# Recognition of a Streptomyces ferric iron reductase by a helical minibinder

The surface that the binder covered on this Streptomyces ferric iron reductase was largely helical. It combined small alanines and glycines with exposed aromatic and aliphatic side chains, bordered by arginines. The binder had 63 residues arranged in three helices.

Target sequence: MSGGAGPAAEVDAIGGFFALRTGTQHTVPADGPAATLAAVYAGDDGPLDRRIDRVAARLGIEERRVAASIAHLGLAARLWSVALGHAALHGTLPALHPADLRWSPDHSSPDDLLLTDPHSLPASVETIRRTVQDGHLVPLAAALRRSTRISPGLLRGNAGSALAGAS

Starting binder: MSLRERKKKVEKYAKKVFRKLLKFFKDDSEALLFRRIFSFFLAALESPSDNDFEDDFFDFFAD

Modelled complex:
């Protein structure tokens, strides 16, 4: 029975990177994403360390801080894509509270994220910015600095230098 | 709405929001980070919907 499939199915059709799995706090699958992003941001370094290791292994990166900046980009891009895809197609966005959003560094989208208290917010530029930038990307950068001793300039500048096409 | 029309609607909306969001970044480093994220967003939007996204991500951000 797929009674709630309309808006989510419309975004899912674009591709898994834009899709968001949903559930309830009581029905989280045993093999699904185990840690909330709130726990990650509050100091559970395990999920970030595993993602950084995977990035380093896949790309042959020796410098862990470089792998961490790429892992940062990946989660950031995933969260922006979910928010923008839903806002564009439905005029609303999922309320992506870190405490309700579970993340697995070991799964590919869309199985990497699970929202356990799904409800919608009206889409506006300010709501999108507060949800994604303030709610996630600021504390994610802080968590990565704690985990890897990476400077704030490296997280912003190193990733930014690859945007040569934007100039 | 067809898949092509959905992608175009997402692209148009996201470009509008992107330009407005750039106004909130206080320095060039934050803006450049967001531009890179947005470039990948556009690339992901053009990919086939059944593509292995993790491989595309690593190819896009490898350099």
């Amino acid at each position: 029975m797929s009674g709630g499939a309309g808006p989510a199915a419309e975004v899912d059709a674009i591709g898994g990177f834009f899709a968001l799995r949903t559930g309830t706090q009581h029905t989280v699958p045993a093999d699904g994403p185990a840690a909330t992003l709130a726990a990650v941001y509050a100091g559970d370094d395990g999920p970030l360390d595993r993602r950084i290791d995977r990035v380093a292994a896949r790309l042959g990166i020796e410098e862990r801080r470089v792998a961490a900046s790429i892992a940062h980009l990946g989660l950031a891009a995933r969260l922006w894509s979910v928010a923008l895809g839903h806002a564009a197609l439905h005029g609303t966005l999922p309320a992506l509270h870190p405490a309700d959003l579970r993340w697995s560094p070991d799964h590919s989208s869309p199985d990497d994220l699970l929202l356990t208290d799904p409800h919608s917010l009206p889409a506006s530029v300010e709501t999108i910015r507060r949800t994604v930038q303030d709610g996630h990307l600021v504390p994610l950068a802080a968590a990565l600095r704690r985990s890897t001793r990476i400077s704030p300039g490296l997280l912003r500048g190193n990733a930014g230098s690859a945007l040569a096409g934007a100039s | 709405m067809s898949l092509r029309e959905r992608k175009k609607k997402v692209e148009k909306y996201a470009k509008k929001v992107f330009r407005k969001l750039l106004k909130f970044f206080k320095d060039d480093s934050e803006a450049l980070l967001f531009r890179r994220i947005f470039s990948f967003f556009l690339a992901a939007l053009e990919s086939p919907s059944d593509n292995d996204f993790e491989d595309d991500f690593f190819d896009f951000f490898a350099d």

All structures were computed, and every statement about binding came from a predicted interface, not a measurement. Each trial applied its replacements to the parent sequence, the best design up to that point, and was judged against it.

## Y13F + D27E

Tyr13, in the binder's first helix, lay against the target's Ala87, Ala88 and Ile128, while the loop residue Asp27 had no lasting contact. Y13F + D27E had essentially no effect on predicted binding. Phe13 kept those partners and added the target's Leu84, and Glu27 stayed free. The tyrosine hydroxyl appeared dispensable on this nonpolar patch.

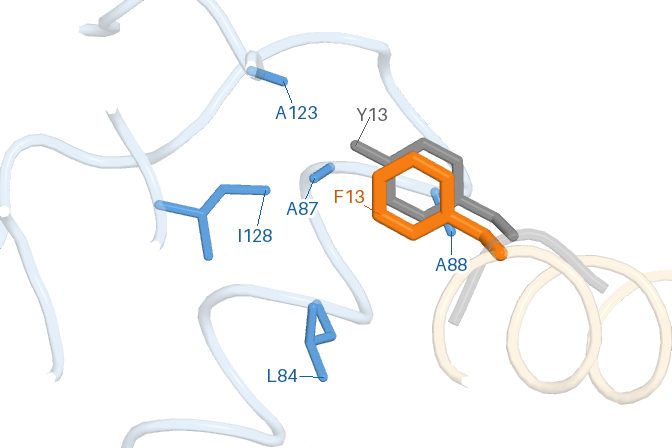
Y13F beside target Leu84, Ala87, Ala88 and Ile128, with the old side chain gray, the new one orange and target residues blue. Only one of the repeated predictions is pictured each time, with dashes for its possible hydrogen bonds; a bond that most other predictions lack is treated as absent in the text.

## Y13W + D27W

The same binder residues, Tyr13 on its nonpolar patch and the unengaged Asp27, both became tryptophan. The predicted effect on binding was neutral. Trp13 touched the same target residues as Phe13 had, and Trp27 found no steady partner. Nearby contacts shifted, but the patch seemed to accept a larger ring without rewarding it.

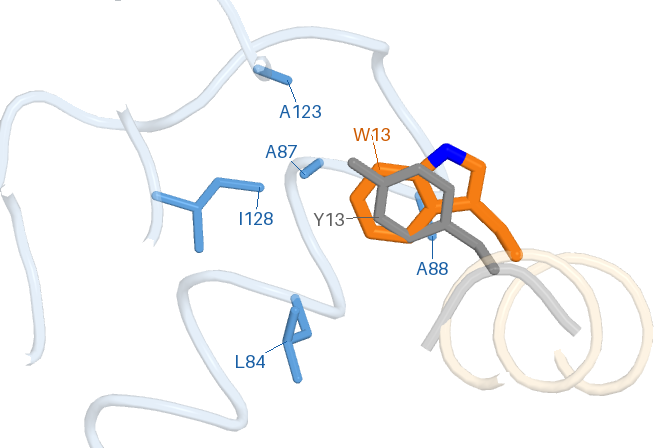
Y13W with target Leu84, Ala87, Ala88 and Ile128.

## D27E + R35I

Binder Asp27 was unengaged, and Arg35 in the second helix only grazed the target's Leu163. Against the target, D27E + R35I made for a practically unchanged binder in the prediction. Ile35 was just as peripheral and Glu27 remained free, so both probably lay too far out to matter.

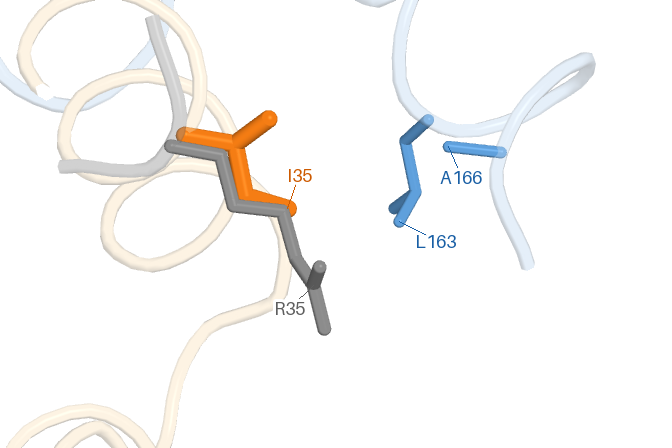
R35I near target Leu163 and Ala166.

## K7R + L21A

In the binder's first helix, Lys7 rested on the target's Ile14, and Leu21 fitted against its Trp80, Val125 and Arg129. K7R + L21A weakened predicted binding. Arg7 formed a hydrogen bond to the Ile14 backbone, but Ala21 only brushed Val125. Lost hydrophobic packing at position 21 was a plausible cause, although neither replacement was tested alone.

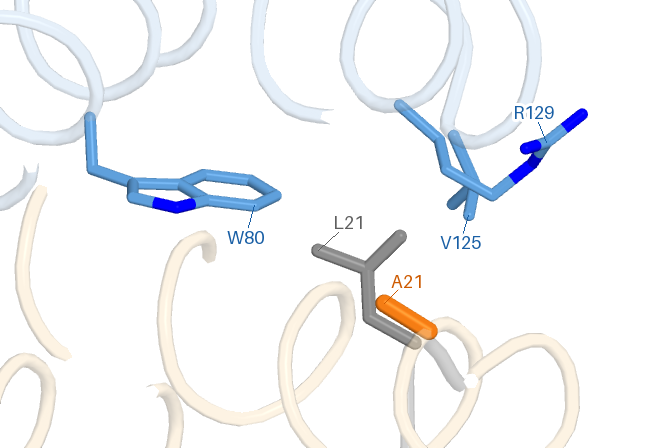
L21A with target Trp80, Val125 and Arg129.

## R36M + D55K

Binder Arg36, in the second helix, leaned on the target's Leu73, and Asp55, in the third, formed a salt bridge with target Arg58. The computed effect of R36M + D55K on binding was neutral. Met36 hardly reached Leu73, and Lys55 lost the bridge. Exposed ion pairs compete with water, which may explain why even a charge reversal was tolerated.

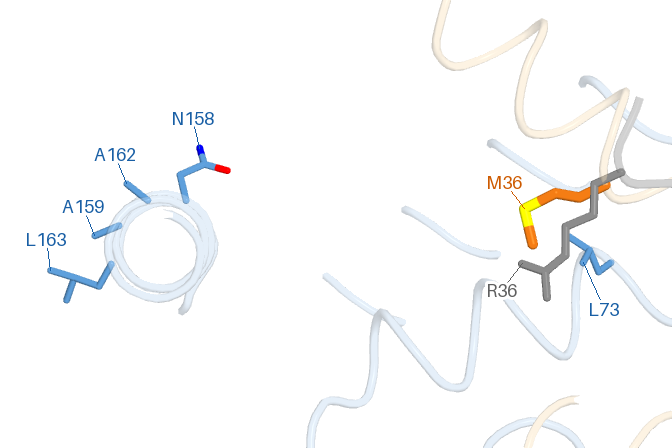
R36M near target Leu73, Ala159 and Leu163.

## R36K + F58L

Binder Arg36 adjoined the target's Leu73, while Phe58 in the third helix covered target Val55, Arg58 and Leu59. R36K + F58L made for a binder of about the same predicted strength. Lys36 merely skimmed the target's Ser161, but Leu58 retained the ring's partners, suggesting that an aliphatic side chain could serve there.

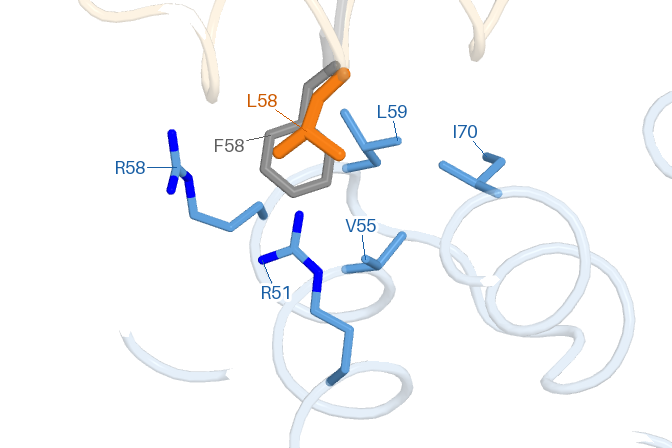
F58L against target Val55, Arg58 and Leu59.

## F34N + I37P

In the binder's second helix, Phe34 touched the target's Trp80, and Ile37 nestled among its Leu73, Ala76, Ala77 and Trp80. F34N + I37P weakened modelled binding. Asn34 hydrogen-bonded to the target's Gln133 and Pro37 kept Leu73 and Ala76, but both left Trp80. Uncovering that ring may have been costly, and proline, which lacks a backbone amide hydrogen, may also have strained the helix.

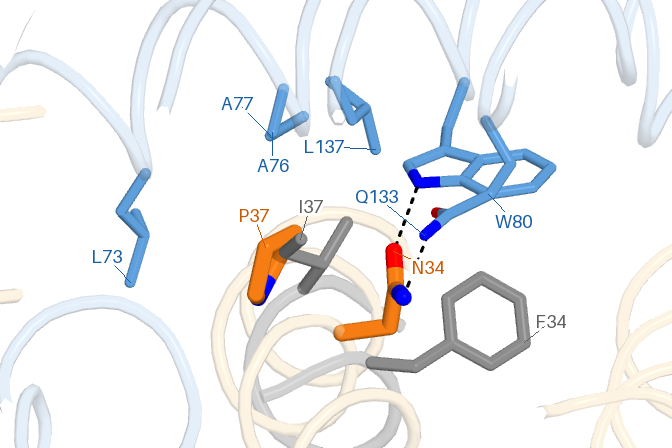
I37P and F34N with target Leu73, Ala76, Ala77, Trp80 and Gln133.

## R6M + K7F

Binder Arg6 touched the target's Leu89 and formed a salt bridge with its Glu10, while Lys7 lay on target Ile14. The predicted effect of R6M + K7F on binding was detrimental. Met6 met Ile14 and Leu89 but gave up Glu10, and Phe7 stayed on Ile14. The lost charge pairing or a poor fit of the ring could have been responsible.

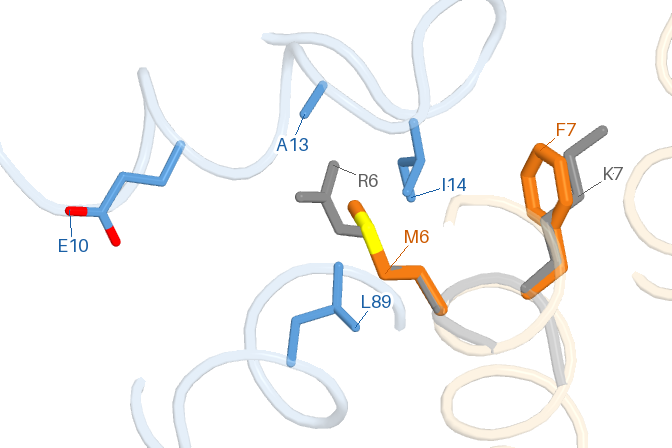
R6M and K7F near target Glu10, Ile14 and Leu89.

## Y13Q + A44L

Binder Tyr13 covered the target's Ala87, Ala88 and Ile128, and Ala44 in the second helix sat against target Phe17 and Phe18. Y13Q + A44L made for a far worse binder by prediction. The complex could not be modelled reliably, leaving no new contacts to interpret. A polar amide on a nonpolar patch and crowding at position 44 were both possible causes.

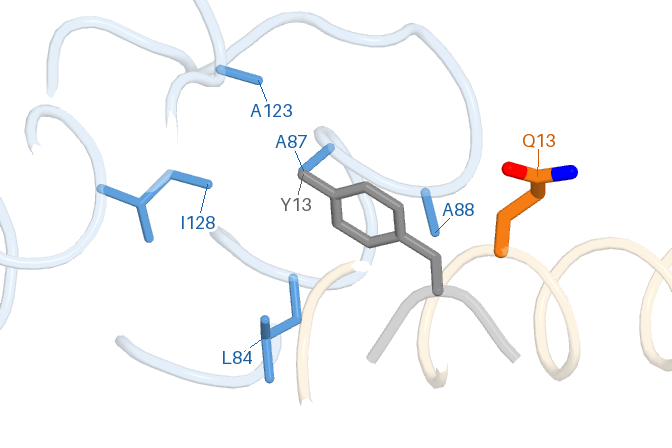
Y13Q with target Leu84, Ala87, Ala88 and Ile128.

## K7W + K20R

Lys7 and Lys20 of the binder's first helix touched the target's Ile14 and Val125, respectively. K7W + K20R greatly weakened predicted binding. Both new side chains kept the same partners, so the contacts did not explain the loss. Arginine, phenylalanine and tryptophan at position 7 had each appeared in a poorer design, hinting at a preference for lysine, though always alongside another replacement.

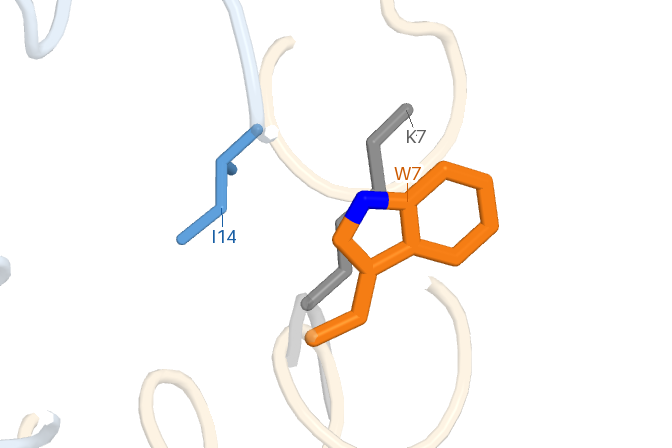
K7W beside target Ile14.

## F25Y + F41I

The binder's loop residue Phe25 touched the target's Gln133, and Phe41 in the second helix met target Phe18, Ser81 and Leu84. The computed effect of F25Y + F41I on binding was favorable, and this design became the parent sequence.

Tyr25 added a hydrogen bond to Gln133, while Ile41 settled against Phe18 and the target's Trp80. Binder Tyr13 also reached Leu84, and Phe53 gained target Gly16 and Phe18. The smaller, branched isoleucine may have let the helices seat more closely, but its contribution could not be separated from the tyrosine's.

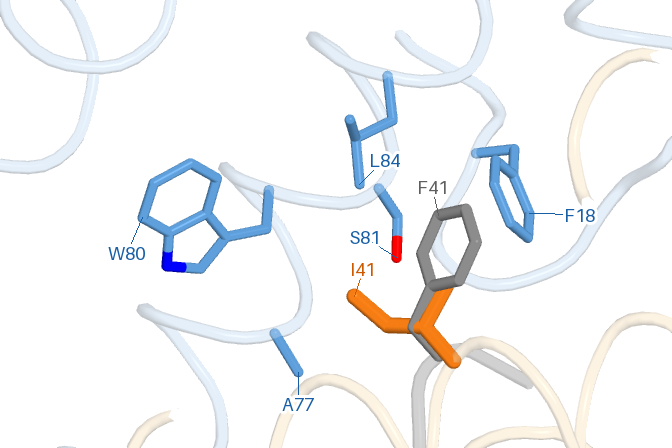
F41I among target Phe18, Trp80, Ser81 and Leu84.

## I41L + L45M

Binder Ile41 spanned the target's Phe18 and Trp80, and Leu45, a helical turn away, also touched Phe18. Against the target, I41L + L45M made for a worse predicted binder. Met45 stayed on Phe18, but Leu41 exchanged Trp80 for Ser81, and binder Phe53 lost Phe18. Since both replacements were hydrophobic, side-chain shape probably mattered in this region.

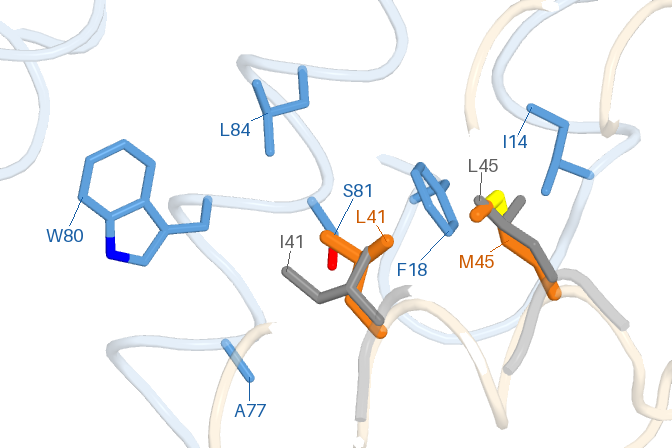
I41L and L45M with target Phe18, Trp80 and Ser81.

## K9M + Y25H

Binder Lys9, in the first helix, lay along the target's Leu89, and Tyr25 was hydrogen-bonded to its Gln133. K9M + Y25H had little effect on expected binding. Met9 kept Leu89, whereas His25 scarcely touched Gln133. Unless the methionine offset a loss, the hydrogen bond counted for little, which pointed tentatively to Ile41 as the source of the earlier gain.

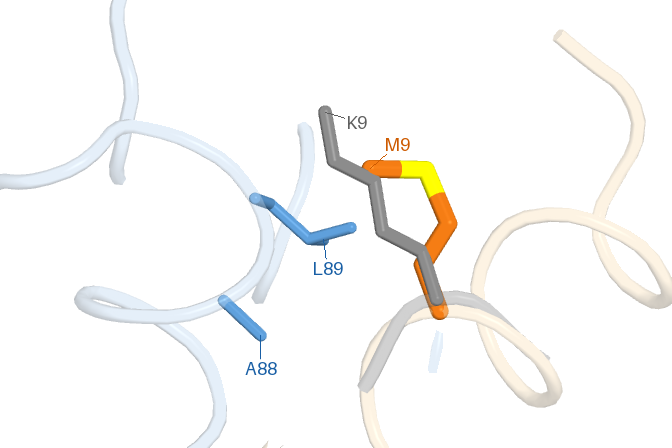
K9M next to target Ala88 and Leu89.

## L3I + L32A

Leu3, near the binder's amino terminus, touched the target's Ile14, while Leu32 in the second helix had no persistent contact in this parent sequence. The modelled effect of L3I + L32A on binding was neutral. Ile3 only grazed target Ala13 and Ile14, and Ala32 stayed clear. Binder Arg6 and Val10 gained contact with Ile14, perhaps compensating for losses here and elsewhere.

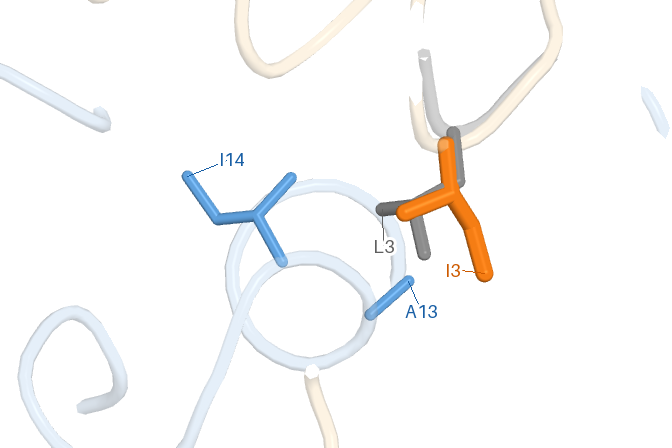
L3I beside target Ala13 and Ile14.

## S49M + F53V

The binder's loop residue Ser49 had no stable partner, and Phe53 in the third helix lay across the target's Gly16, Phe17 and Phe18. S49M + F53V made for an essentially unchanged binder in the prediction. Met49 remained unengaged, and Val53 kept Gly16 and Phe17. A smaller nonpolar side chain apparently sufficed there.

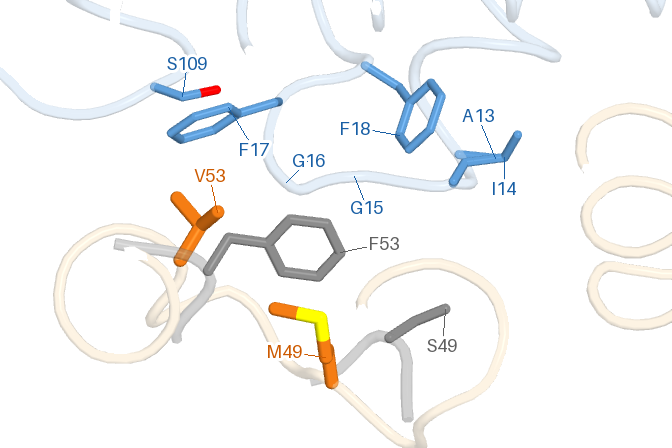
F53V and S49M near target Gly16, Phe17 and Phe18.

## A14T + L33A

Binder Ala14, in the first helix, just reached the target's Leu84, while Leu33 in the second rested on its Leu73. A14T + L33A improved predicted binding, and both replacements passed into the parent sequence.

Thr14 made fuller contact with Leu84, and Ala33 largely withdrew from Leu73. Binder Phe38 gained the target's Trp80, and Ser49 hydrogen-bonded to the backbone of target Ala13, although some contacts of binder Phe24, Phe53 and Phe58 were lost. Adding bulk at one site and trimming it at another may have reseated the binder, but neither replacement could be credited alone.

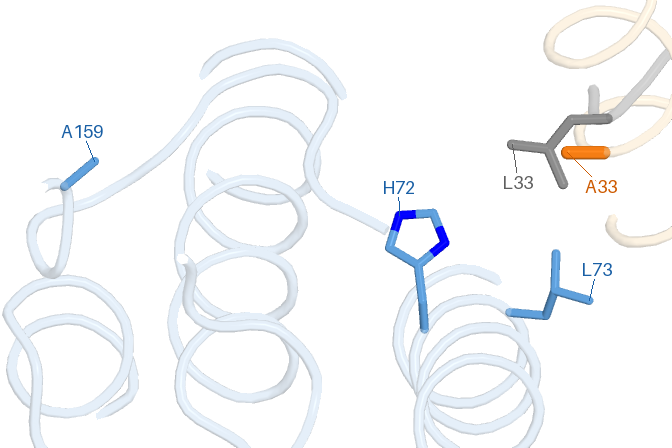
L33A near target His72, Leu73 and Ala159.

## S49D + F53E

Binder Ser49 now hydrogen-bonded to the backbone of the target's Ala13 and Ile14, and Phe53 touched target Gly15 and Phe17. The predicted effect of S49D + F53E on binding was detrimental. Asp49 lost those bonds, Glu53 lay against Gly16 and Phe17, and binder Lys7 left Ile14. Methionine and valine had been tolerated at these positions in an earlier parent sequence, so the cost may have come from placing carboxylates against an uncharged surface or from losing the serine's newly formed bonds.

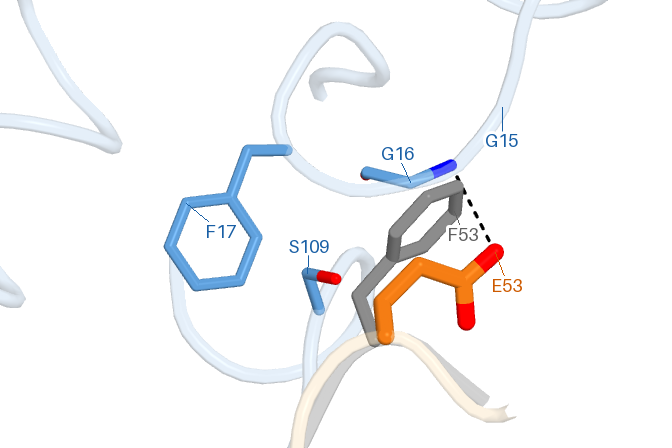
F53E with target Gly15, Gly16 and Phe17.

## The final design

The best design carried A14T + F25Y + L33A + F41I. It was predicted to bind far better than the starting binder, and its interface was modelled with confidence.

Final binder: MSLRERKKKVEKYTKKVFRKLLKFYKDDSEALAFRRIFSFILAALESPSDNDFEDDFFDFFAD

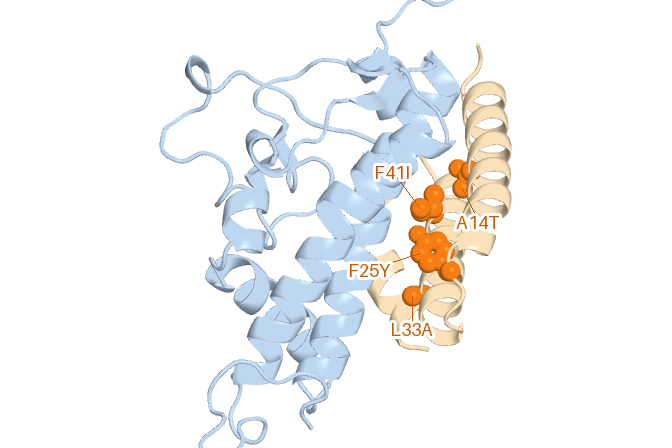
The final complex, with the target pale blue, the binder pale orange and the side chains that differ from the start as orange spheres.

## What this target wants from a binder

The predictions favored closely fitted nonpolar side chains around the target's Phe18, Trp80 and Leu84. Binder Leu21, Phe34, Ile37, Phe38 and Ile41 covered Trp80, and Ile41 and Leu45 met Phe18. Isoleucine at 41 fared better than phenylalanine or leucine, and threonine at 14 with alanine at 33 was preferred to the original pair. Every replacement was tested with another, so preferences at single positions remained inferences.

Binder position 13 accepted any of tyrosine, phenylalanine and tryptophan, while 53 and 58 tolerated smaller hydrophobic residues. Serine at 49 offered hydrogen bonds to the target's backbone. Positions 27, 32, 35 and 36 appeared permissive, and neither the Asp55 salt bridge nor the Tyr25 hydrogen bond seemed essential.

The predictions disfavored designs that shortened Leu21, put asparagine and proline at 34 and 37, or brought acidic residues to 49 and 53. The heaviest losses came with Y13Q + A44L and K7W + K20R. The safer predicted course was therefore to keep position 13 aromatic, position 44 small, and Arg6, Lys7 and Lys20 in place.